Side-chain swaps in a nanobody directed at Replication factor A protein 3

The site on Replication factor A protein 3 from Agaricomycetes posed a problem of mixed chemistry. Its strands displayed an arginine and acidic residues among isoleucine, valine and methionine side chains, so a binder had to cover nonpolar surface while providing partners for the charges it shielded from water. The binder was a 114-residue nanobody (VHH). All structures and binding changes described here were predicted by a computational model and were not observed experimentally.

Target sequence: MSDNLSTRVNSHRLPNFIGRVVRLVGKTLKIEGKIATLEASDQGQVKVVLPEGQSLKGTFNEILGRVIDDTTIELMVGIDLGSNLDMQLVDDMVELTFKRRFKNMFS

Starting nanobody sequence: QVQLQESGGGLVQAGGSLRLSCAASGSISSNNSMGWYRQAPGKQREFVAISFPEIYNVAGSVKGRFTISRDNAKNTVYLQMNSLEPEDTAVYYCNVLHGLKEYWGQGTQVTVSA

The predicted pose of the binder on its target:
């Protein structure tokens, strides 16, 4: 990876990371050509642009990729997380991470 | 192997314009994102603009002043910077995401005098 640690995000935080590489967990809702539509842990929809010849195999996937607009990530790596995942727990963990980052920025 | 060549930086008065170019050479496709980032002294590198086929986006702080464009035949991305302000002074870096890797240019200095 480049010069920064990848931040775990949910859908509503994507606009704050345009141009950055992030990690996002989502449930794949559909794949149409090069675009996968995922439901993120906060229930928002995210489009994931797939490189030629790649697809997301799992029901739940972790996406490592670059944010290219408010709702779109360019895929680098997809990790299959299986078919049974507690998305509320995932979202709680994402938000806890942002509480730590926010606290550090004030201290 | 991908190499990036930036050009177009320099010294300009506030209110002026500059156009940065970044030519990518080597094995890349038009389906890659290419973008611009900048770093002022004592600050973290920040996003400026990104292009992806059919999608162009710029940071909020430069919206309406900076425009990104791309010539896919030349694998070259451009940053048109208008209405420049002293706060835009920074080293500007080109970035390409290709083959699951990030490639960075050496940077070009933009200095905006009051």
């Amino acid at each position: 990876m480049s010069d920064n640690l990848s931040t775990r995000v949910n859908s509503h935080r994507l606009p704050n990371f345009i141009g950055r590489v992030v990690r996002l967990v989502g449930k794949t809702l559909k794949i149409e050509g090069k675009i996968a539509t995922l439901e993120a842990s906060d229930q928002g929809q995210v489009k994931v642009v797939l490189p030629e010849g790649q697809s997301l195999k799992g029901t739940f996937n972790e996406i490592l990729g670059r944010v290219i607009d408010d709702t779109t990530i360019e895929l680098m790596v997809g990790i299959d997380l299986g078919s049974n995942l507690d998305m509320q727990l995932v979202d709680d963990m994402v938000e806890l991470t942002f509480k730590r980052r926010f606290k550090n920025m004030f201290s | 192997q991908v190499q990036l060549q930036e050009s177009g930086g320099g010294l300009v008065q506030a209110g002026g314009s500059l156009r940065l170019s970044c030519a990518a050479s080597g094995s890349i496709s038009s389906n890659n994102s290419m973008g611009w980032y900048r770093q002022a002294p004592g600050k973290q590198r920040e996003f400026v603009a990104i292009s992806f086929p059919e999608i162009y986006n710029v940071a909020g702080s430069v919206k309406g002043r900076f425009t990104i464009s791309r010539d896919n035949a030349k694998n070259t991305v451009y940053l048109q910077m208008n209405s420049l302000e002293p706060e835009d002074t920074a080293v500007y870096y080109c970035n390409v995401l290709h083959g699951l890797k990030e490639y960075w240019g050496q940077g070009t200095q933009v200095t905006v005098s009051a």

Residues were numbered sequentially along each chain, without an antibody numbering scheme. In the starting model, target Arg66 formed hydrogen bonds with binder Ser33, Tyr37 and Asn95 and a salt bridge with binder Glu102. The nanobody's CDR2 lay over target Ile68, its CDR3 reached target Met76, and its framework covered target Ile18 and Gly19. Every swap was made in the binder, and each variant was compared with the parent sequence, meaning the best design up to that point.

1. Asn57 in CDR2, which rested against target Ile18 and hydrogen-bonded to the backbone of target Ile68, was changed to Ser. Predicted binding was improved, and the swap was carried forward. Serine kept the backbone hydrogen bond and gave up the Ile18 contact, suggesting that a shorter polar side chain made this bond with less crowding.

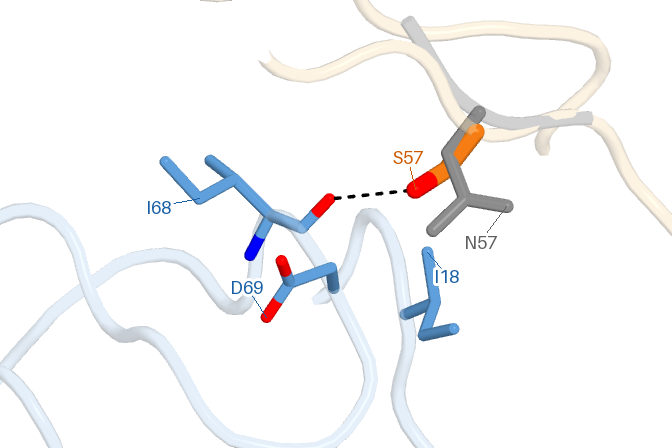
Binder Asn57 to Ser, with the old side chain in gray, the new one in orange, and target Ile18, Ile68 and Asp69 in blue. These views use one predicted model apiece and draw its polar contacts as dashes; the description keeps to bonds found in a majority of the models.

2. The swap Ile50 to Val shortened a CDR2 side chain that lay against target Arg66 and Ile68. The result was a large predicted loss, and Ile50 was retained. The variant could not be placed on the target with confidence. Valine is only one carbon smaller, so close packing here may have been important.

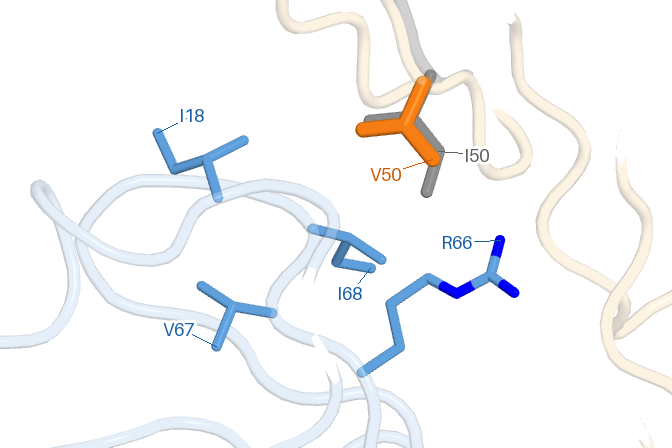
Binder Ile50 to Val, shown with target Ile18, Arg66, Val67 and Ile68.

3. Ser57 to Ile removed the hydroxyl from the residue bonded to the backbone of target Ile68. Predicted binding was essentially unchanged, and the parent sequence was kept. The nanobody, however, adopted a different pose, with Ile57 against target Leu85. The result therefore did not show that isoleucine fitted the original site.

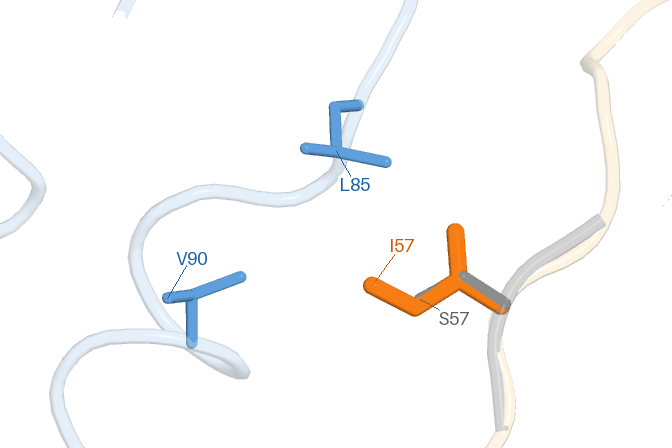
Binder Ser57 to Ile near target Leu85 and Val90, with the old binder superposed on the new pose.

4. This variant combined Ile50 to Val with the CDR3 swaps Leu97 to Asp and Leu100 to Tyr. Ile50 had contacted target Arg66 and Ile68; Leu97, target Arg66, Glu74 and Met76; and Leu100, target Pro51 and Met76. It was predicted to bind far worse and was dropped. No reliable pose emerged. Val50 alone had already produced a large loss, so the effects of the other swaps remained unknown, although an aspartate near target Glu74 could have been repelled.

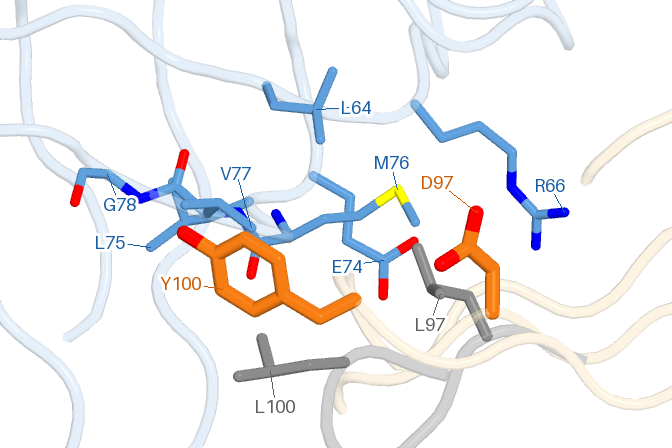
Binder Leu97 to Asp and Leu100 to Tyr, overlaid on the earlier pose near target Arg66, Glu74, Met76 and Val77.

5. Leu97 to Phe placed an aromatic ring where leucine had spanned target Arg66, Glu74 and Met76. Predicted binding was reduced, so leucine stayed. Phe97 contacted only Met76, and binder Phe52 also lost its contact with target Glu74. The larger, rigid ring probably fitted this space poorly and disturbed nearby packing.

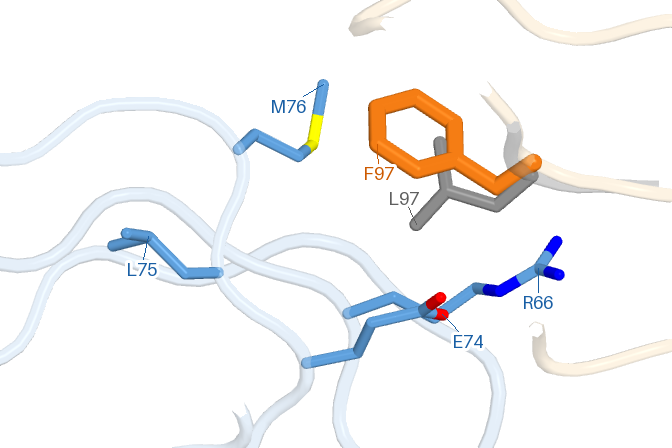
Binder Leu97 to Phe, with target Arg66, Glu74, Leu75 and Met76.

6. Asn95 in CDR3, a hydrogen-bond partner of target Arg66, was changed to Glu. A large predicted loss followed, and the swap was discarded. The model gave no dependable arrangement of the complex. Although glutamate can pair with arginine, it may have been too long here, or have brought excess negative charge to an arginine already paired with binder Glu102.

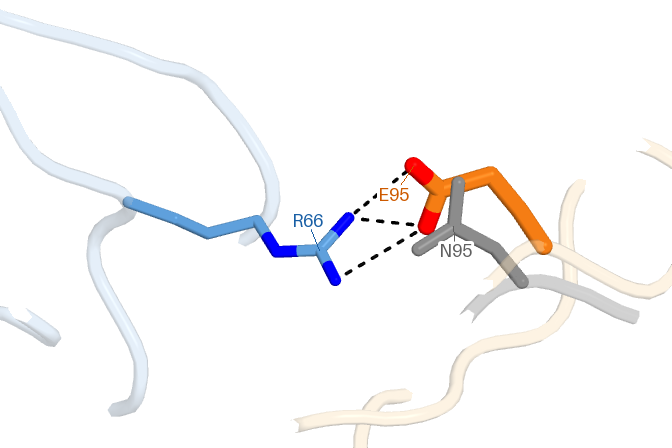
Binder Asn95 to Glu beside target Arg66.

7. Ile55 to Arg, Asn95 to Gln and Leu97 to Ser were made together. Ile55 in CDR2 had covered target Ile68, Asp69 and Thr72, Asn95 had bonded to target Arg66, and Leu97 had lain across target Arg66, Glu74 and Met76. Predicted binding was greatly reduced, and none was adopted. The pose was uncertain. Lost nonpolar packing and altered hydrogen-bond geometry were both plausible causes, but could not be separated.

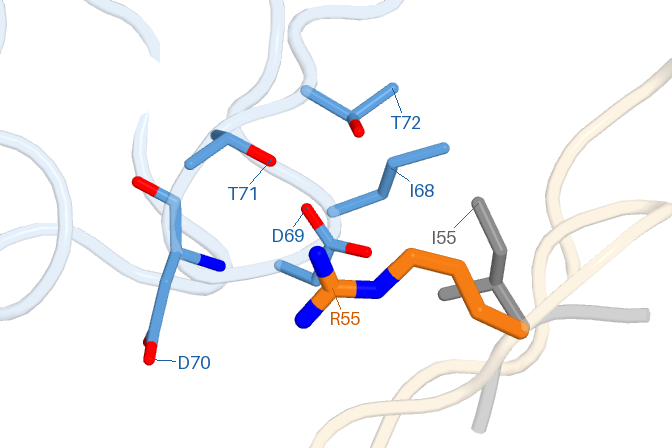
Binder Ile55 to Arg, overlaid on the earlier pose near target Ile68, Asp69, Asp70, Thr71 and Thr72.

8. Pro53 to Met altered a CDR2 residue with no consistent target contact. The variant was predicted to bind far better and became the parent sequence. Met53 only grazed target Lys34 and Val49, while binder Asn31 gained a hydrogen bond to Lys34. Such light contact by methionine seemed insufficient for so large a change; removing proline's backbone constraint may also have let the loops settle more favorably.

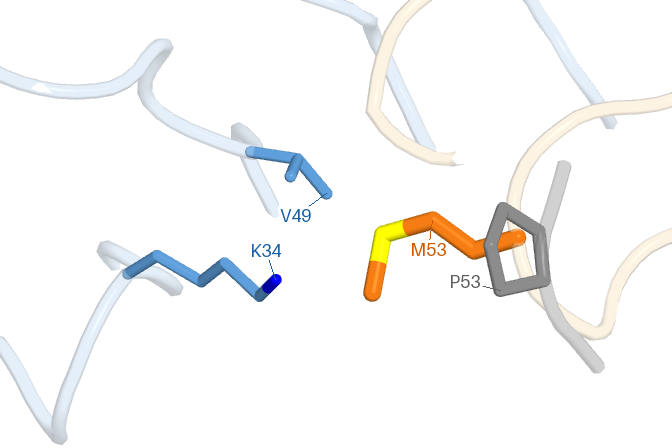
Binder Pro53 to Met, with target Lys34 and Val49.

9. Tyr56 to Lys in CDR2 accompanied Leu100 to Ala and Lys101 to Arg in CDR3. Tyr56 had made no persistent contact, Leu100 had rested on target Met76 and Val77, and Lys101 had brushed Met76. There was a predicted gain, and all three swaps were carried forward. Ala100 kept the Met76 contact but not that with Val77, Arg101 still brushed Met76, and Lys56 remained unengaged. These contacts did not explain the gain, and no single swap could be credited.

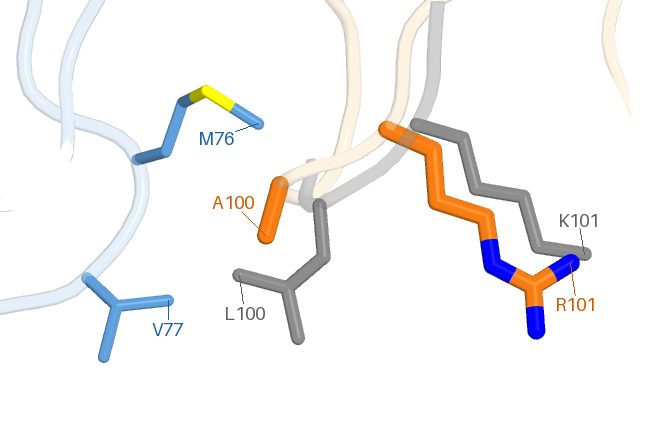
Binder Leu100 to Ala and Lys101 to Arg, with target Met76 and Val77.

10. Glu102 to Trp replaced the CDR3 residue that formed a salt bridge with target Arg66. This variant was predicted to bind worse and was set aside. Tryptophan lay against target Met1, Val21, Arg66 and Met76, but the broader contact apparently did not compensate for removing the arginine's charge partner.

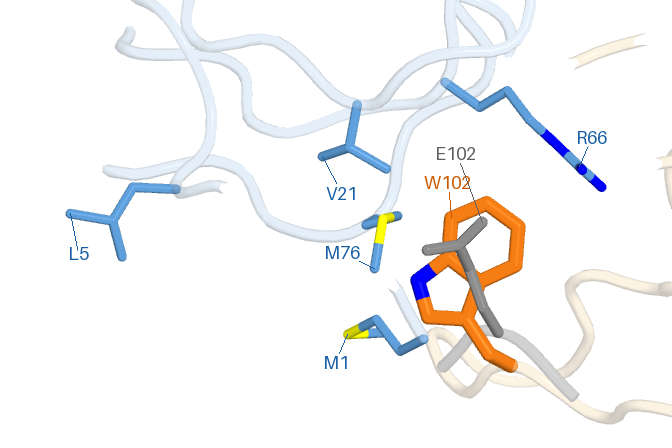
Binder Glu102 to Trp among target Met1, Leu5, Val21, Arg66 and Met76.

11. Asn31 to Ser in CDR1 was combined with Glu54 to Thr in CDR2 and Arg101 to Gln in CDR3. Asn31 had hydrogen-bonded to target Lys34, Glu54 had lacked a stable contact, and Arg101 had lightly touched target Met76. Predicted binding was about the same, and the parent sequence stood. Each new residue behaved like its predecessor, consistent with some tolerance for polar replacements at these positions.

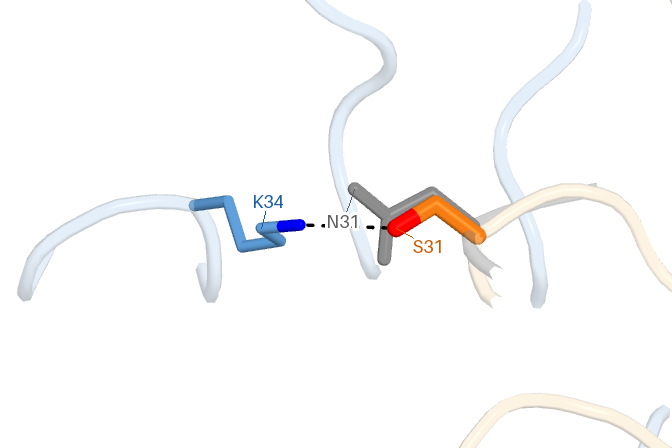
Binder Asn31 to Ser beside target Lys34.

12. Leu97, in contact with target Arg66, Glu74 and Met76, was changed to Tyr. The swap gave a predicted loss and was not kept. Tyr97 reached Glu74 and Met76 but not Arg66. In addition, binder Ser33 lost its backbone hydrogen bond to target Arg66, and binder Ala100 lost contact with target Met76. As with phenylalanine, a ring here appeared to displace other parts of the interface.

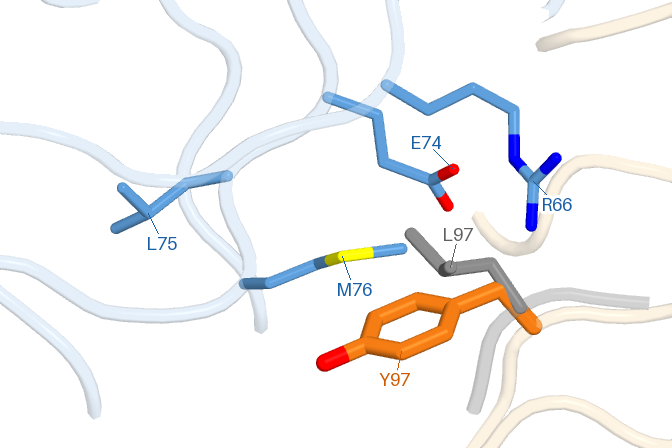
Binder Leu97 to Tyr, with target Arg66, Glu74, Leu75 and Met76.

13. Val58 to Tyr enlarged a CDR2 residue that had no regular contact with the target. Predicted binding was effectively unchanged, and valine was retained. Tyrosine found no partner either, which probably explained why the added bulk mattered little.

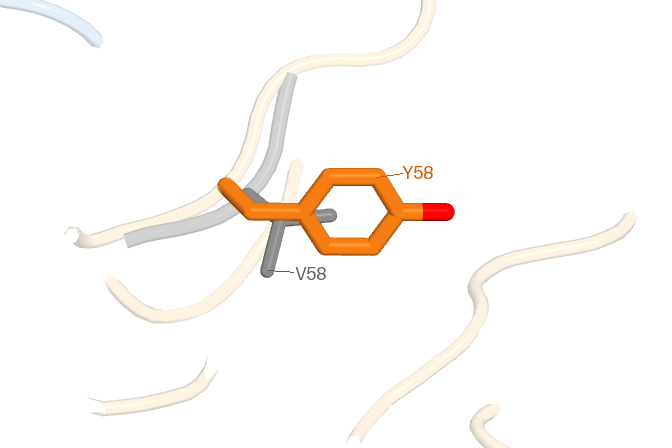
Binder Val58 to Tyr, with no target residue near enough to be drawn.

14. Asn31 to Ser was made alone, at the position hydrogen-bonded to target Lys34. There was no clear predicted gain or loss, and Asn31 remained. Serine preserved the bond, as in variant 11, suggesting that either side chain could supply an acceptor for the lysine.

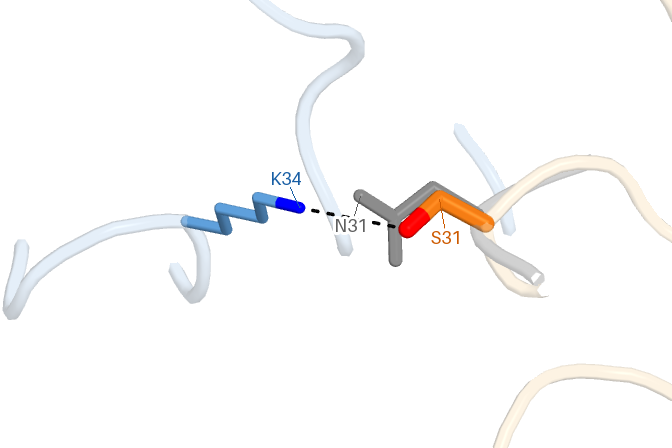
The single binder swap Asn31 to Ser, with target Lys34.

15. Gly99 to Ser added a side chain at a CDR3 position without sustained target contact. The variant was predicted to bind about as well as the parent sequence and was not adopted. Ser99 likewise made no lasting contact, and the loop apparently did not require glycine's flexibility.

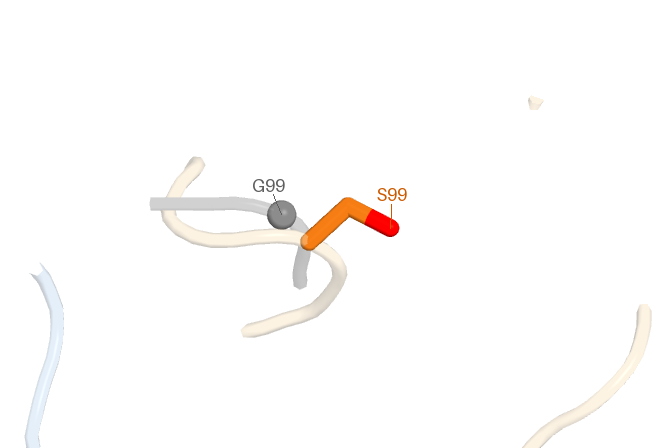
Binder Gly99 to Ser, with no target residue close enough to appear.

16. Ser57, hydrogen-bonded to the backbone of target Ile68, was changed to Met. Predicted binding was sharply reduced, and serine was kept. Methionine lay against target Asp69 without the hydrogen bond. The original pose thus seemed to favor a small polar residue here: asparagine and serine both made the bond, whereas isoleucine had matched serine only in a different pose.

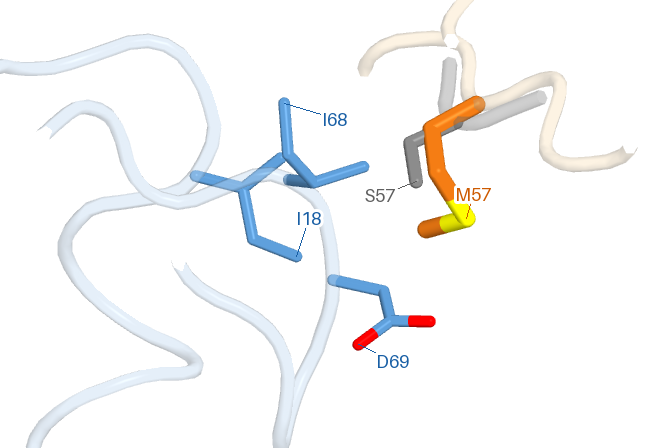
Binder Ser57 to Met, with target Ile18, Ile68 and Asp69.

17. Ser33 to Lys in CDR1 was combined with Asn95 to Ile and Val96 to Tyr in CDR3. Ser33 had bonded to target Arg66 and Glu74 through both backbone and side chain, Asn95 had bonded to Arg66, and Val96 had only skimmed it. The predicted loss was large, and the variant was discarded. No pose could be assigned confidently. Replacing the arginine's polar partners with a like charge and a hydrocarbon was a likely cause, though no swap was isolated.

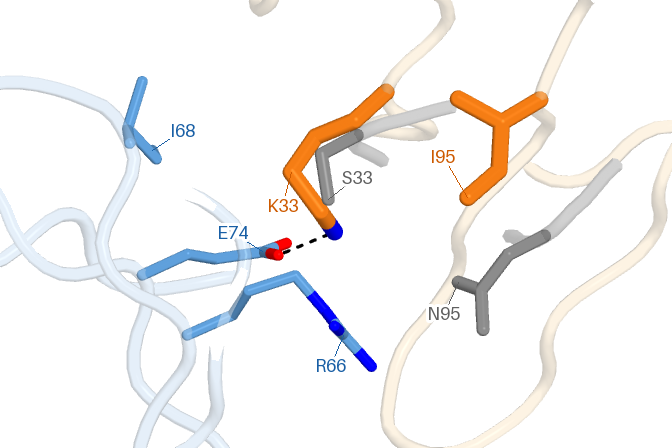
Binder Ser33 to Lys and Asn95 to Ile, with target Arg66, Ile68 and Glu74.

18. Asn31 to Tyr put an aromatic residue in place of the hydrogen-bond partner of target Lys34. Predicted binding was roughly unchanged, and the parent sequence was retained. Tyr31 leaned against the lysine, so nonpolar contact may have offset the lost bond.

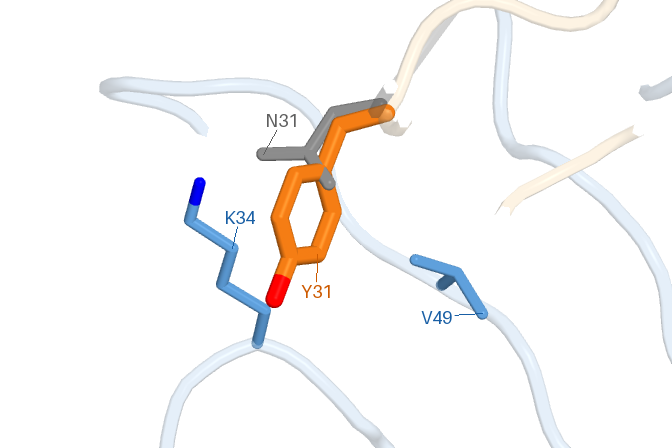
Binder Asn31 to Tyr, with target Lys34 and Val49.

The best design overall was variant 9, which carried Pro53 to Met, Tyr56 to Lys, Asn57 to Ser, Leu100 to Ala and Lys101 to Arg. It was predicted to bind far better than the starting nanobody. Its interface was modelled with confidence, and binder Met53 now rested against target Lys34.

Final nanobody sequence: QVQLQESGGGLVQAGGSLRLSCAASGSISSNNSMGWYRQAPGKQREFVAISFMEIKSVAGSVKGRFTISRDNAKNTVYLQMNSLEPEDTAVYYCNVLHGAREYWGQGTQVTVSA

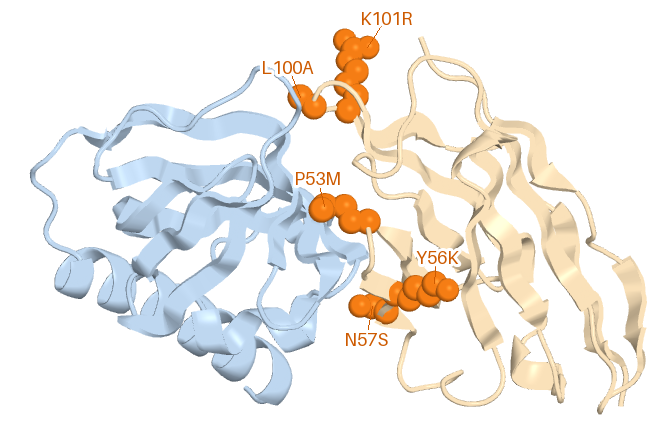
The whole final complex, with the target in pale blue, the binder in pale orange, and side chains that differ from the start as orange spheres.

Taken together, the predictions favored a binder that surrounded target Arg66 with hydrogen-bond partners at Ser33, Tyr37 and Asn95 and a carboxylate at Glu102, with Ser33 also engaging target Glu74. Beside this polar center they favored closely fitting aliphatic side chains, binder Ile50 and Leu97. Binder Phe47, Phe52 and Ile55 covered nonpolar surface around target Ile18, Val49 and Ile68, although, like Tyr37, none was varied alone. In CDR2, the predictions preferred a small polar residue at 57 to bond to the target backbone, and methionine over proline at 53. Binder position 31 accepted several ways of contacting target Lys34, and positions 54, 58 and 99 tolerated the swaps tried. The predictions disfavored shortening binder Ile50, placing an aromatic ring at 97, glutamate at 95 or methionine at 57, and trading the salt bridge at 102 for a larger nonpolar contact.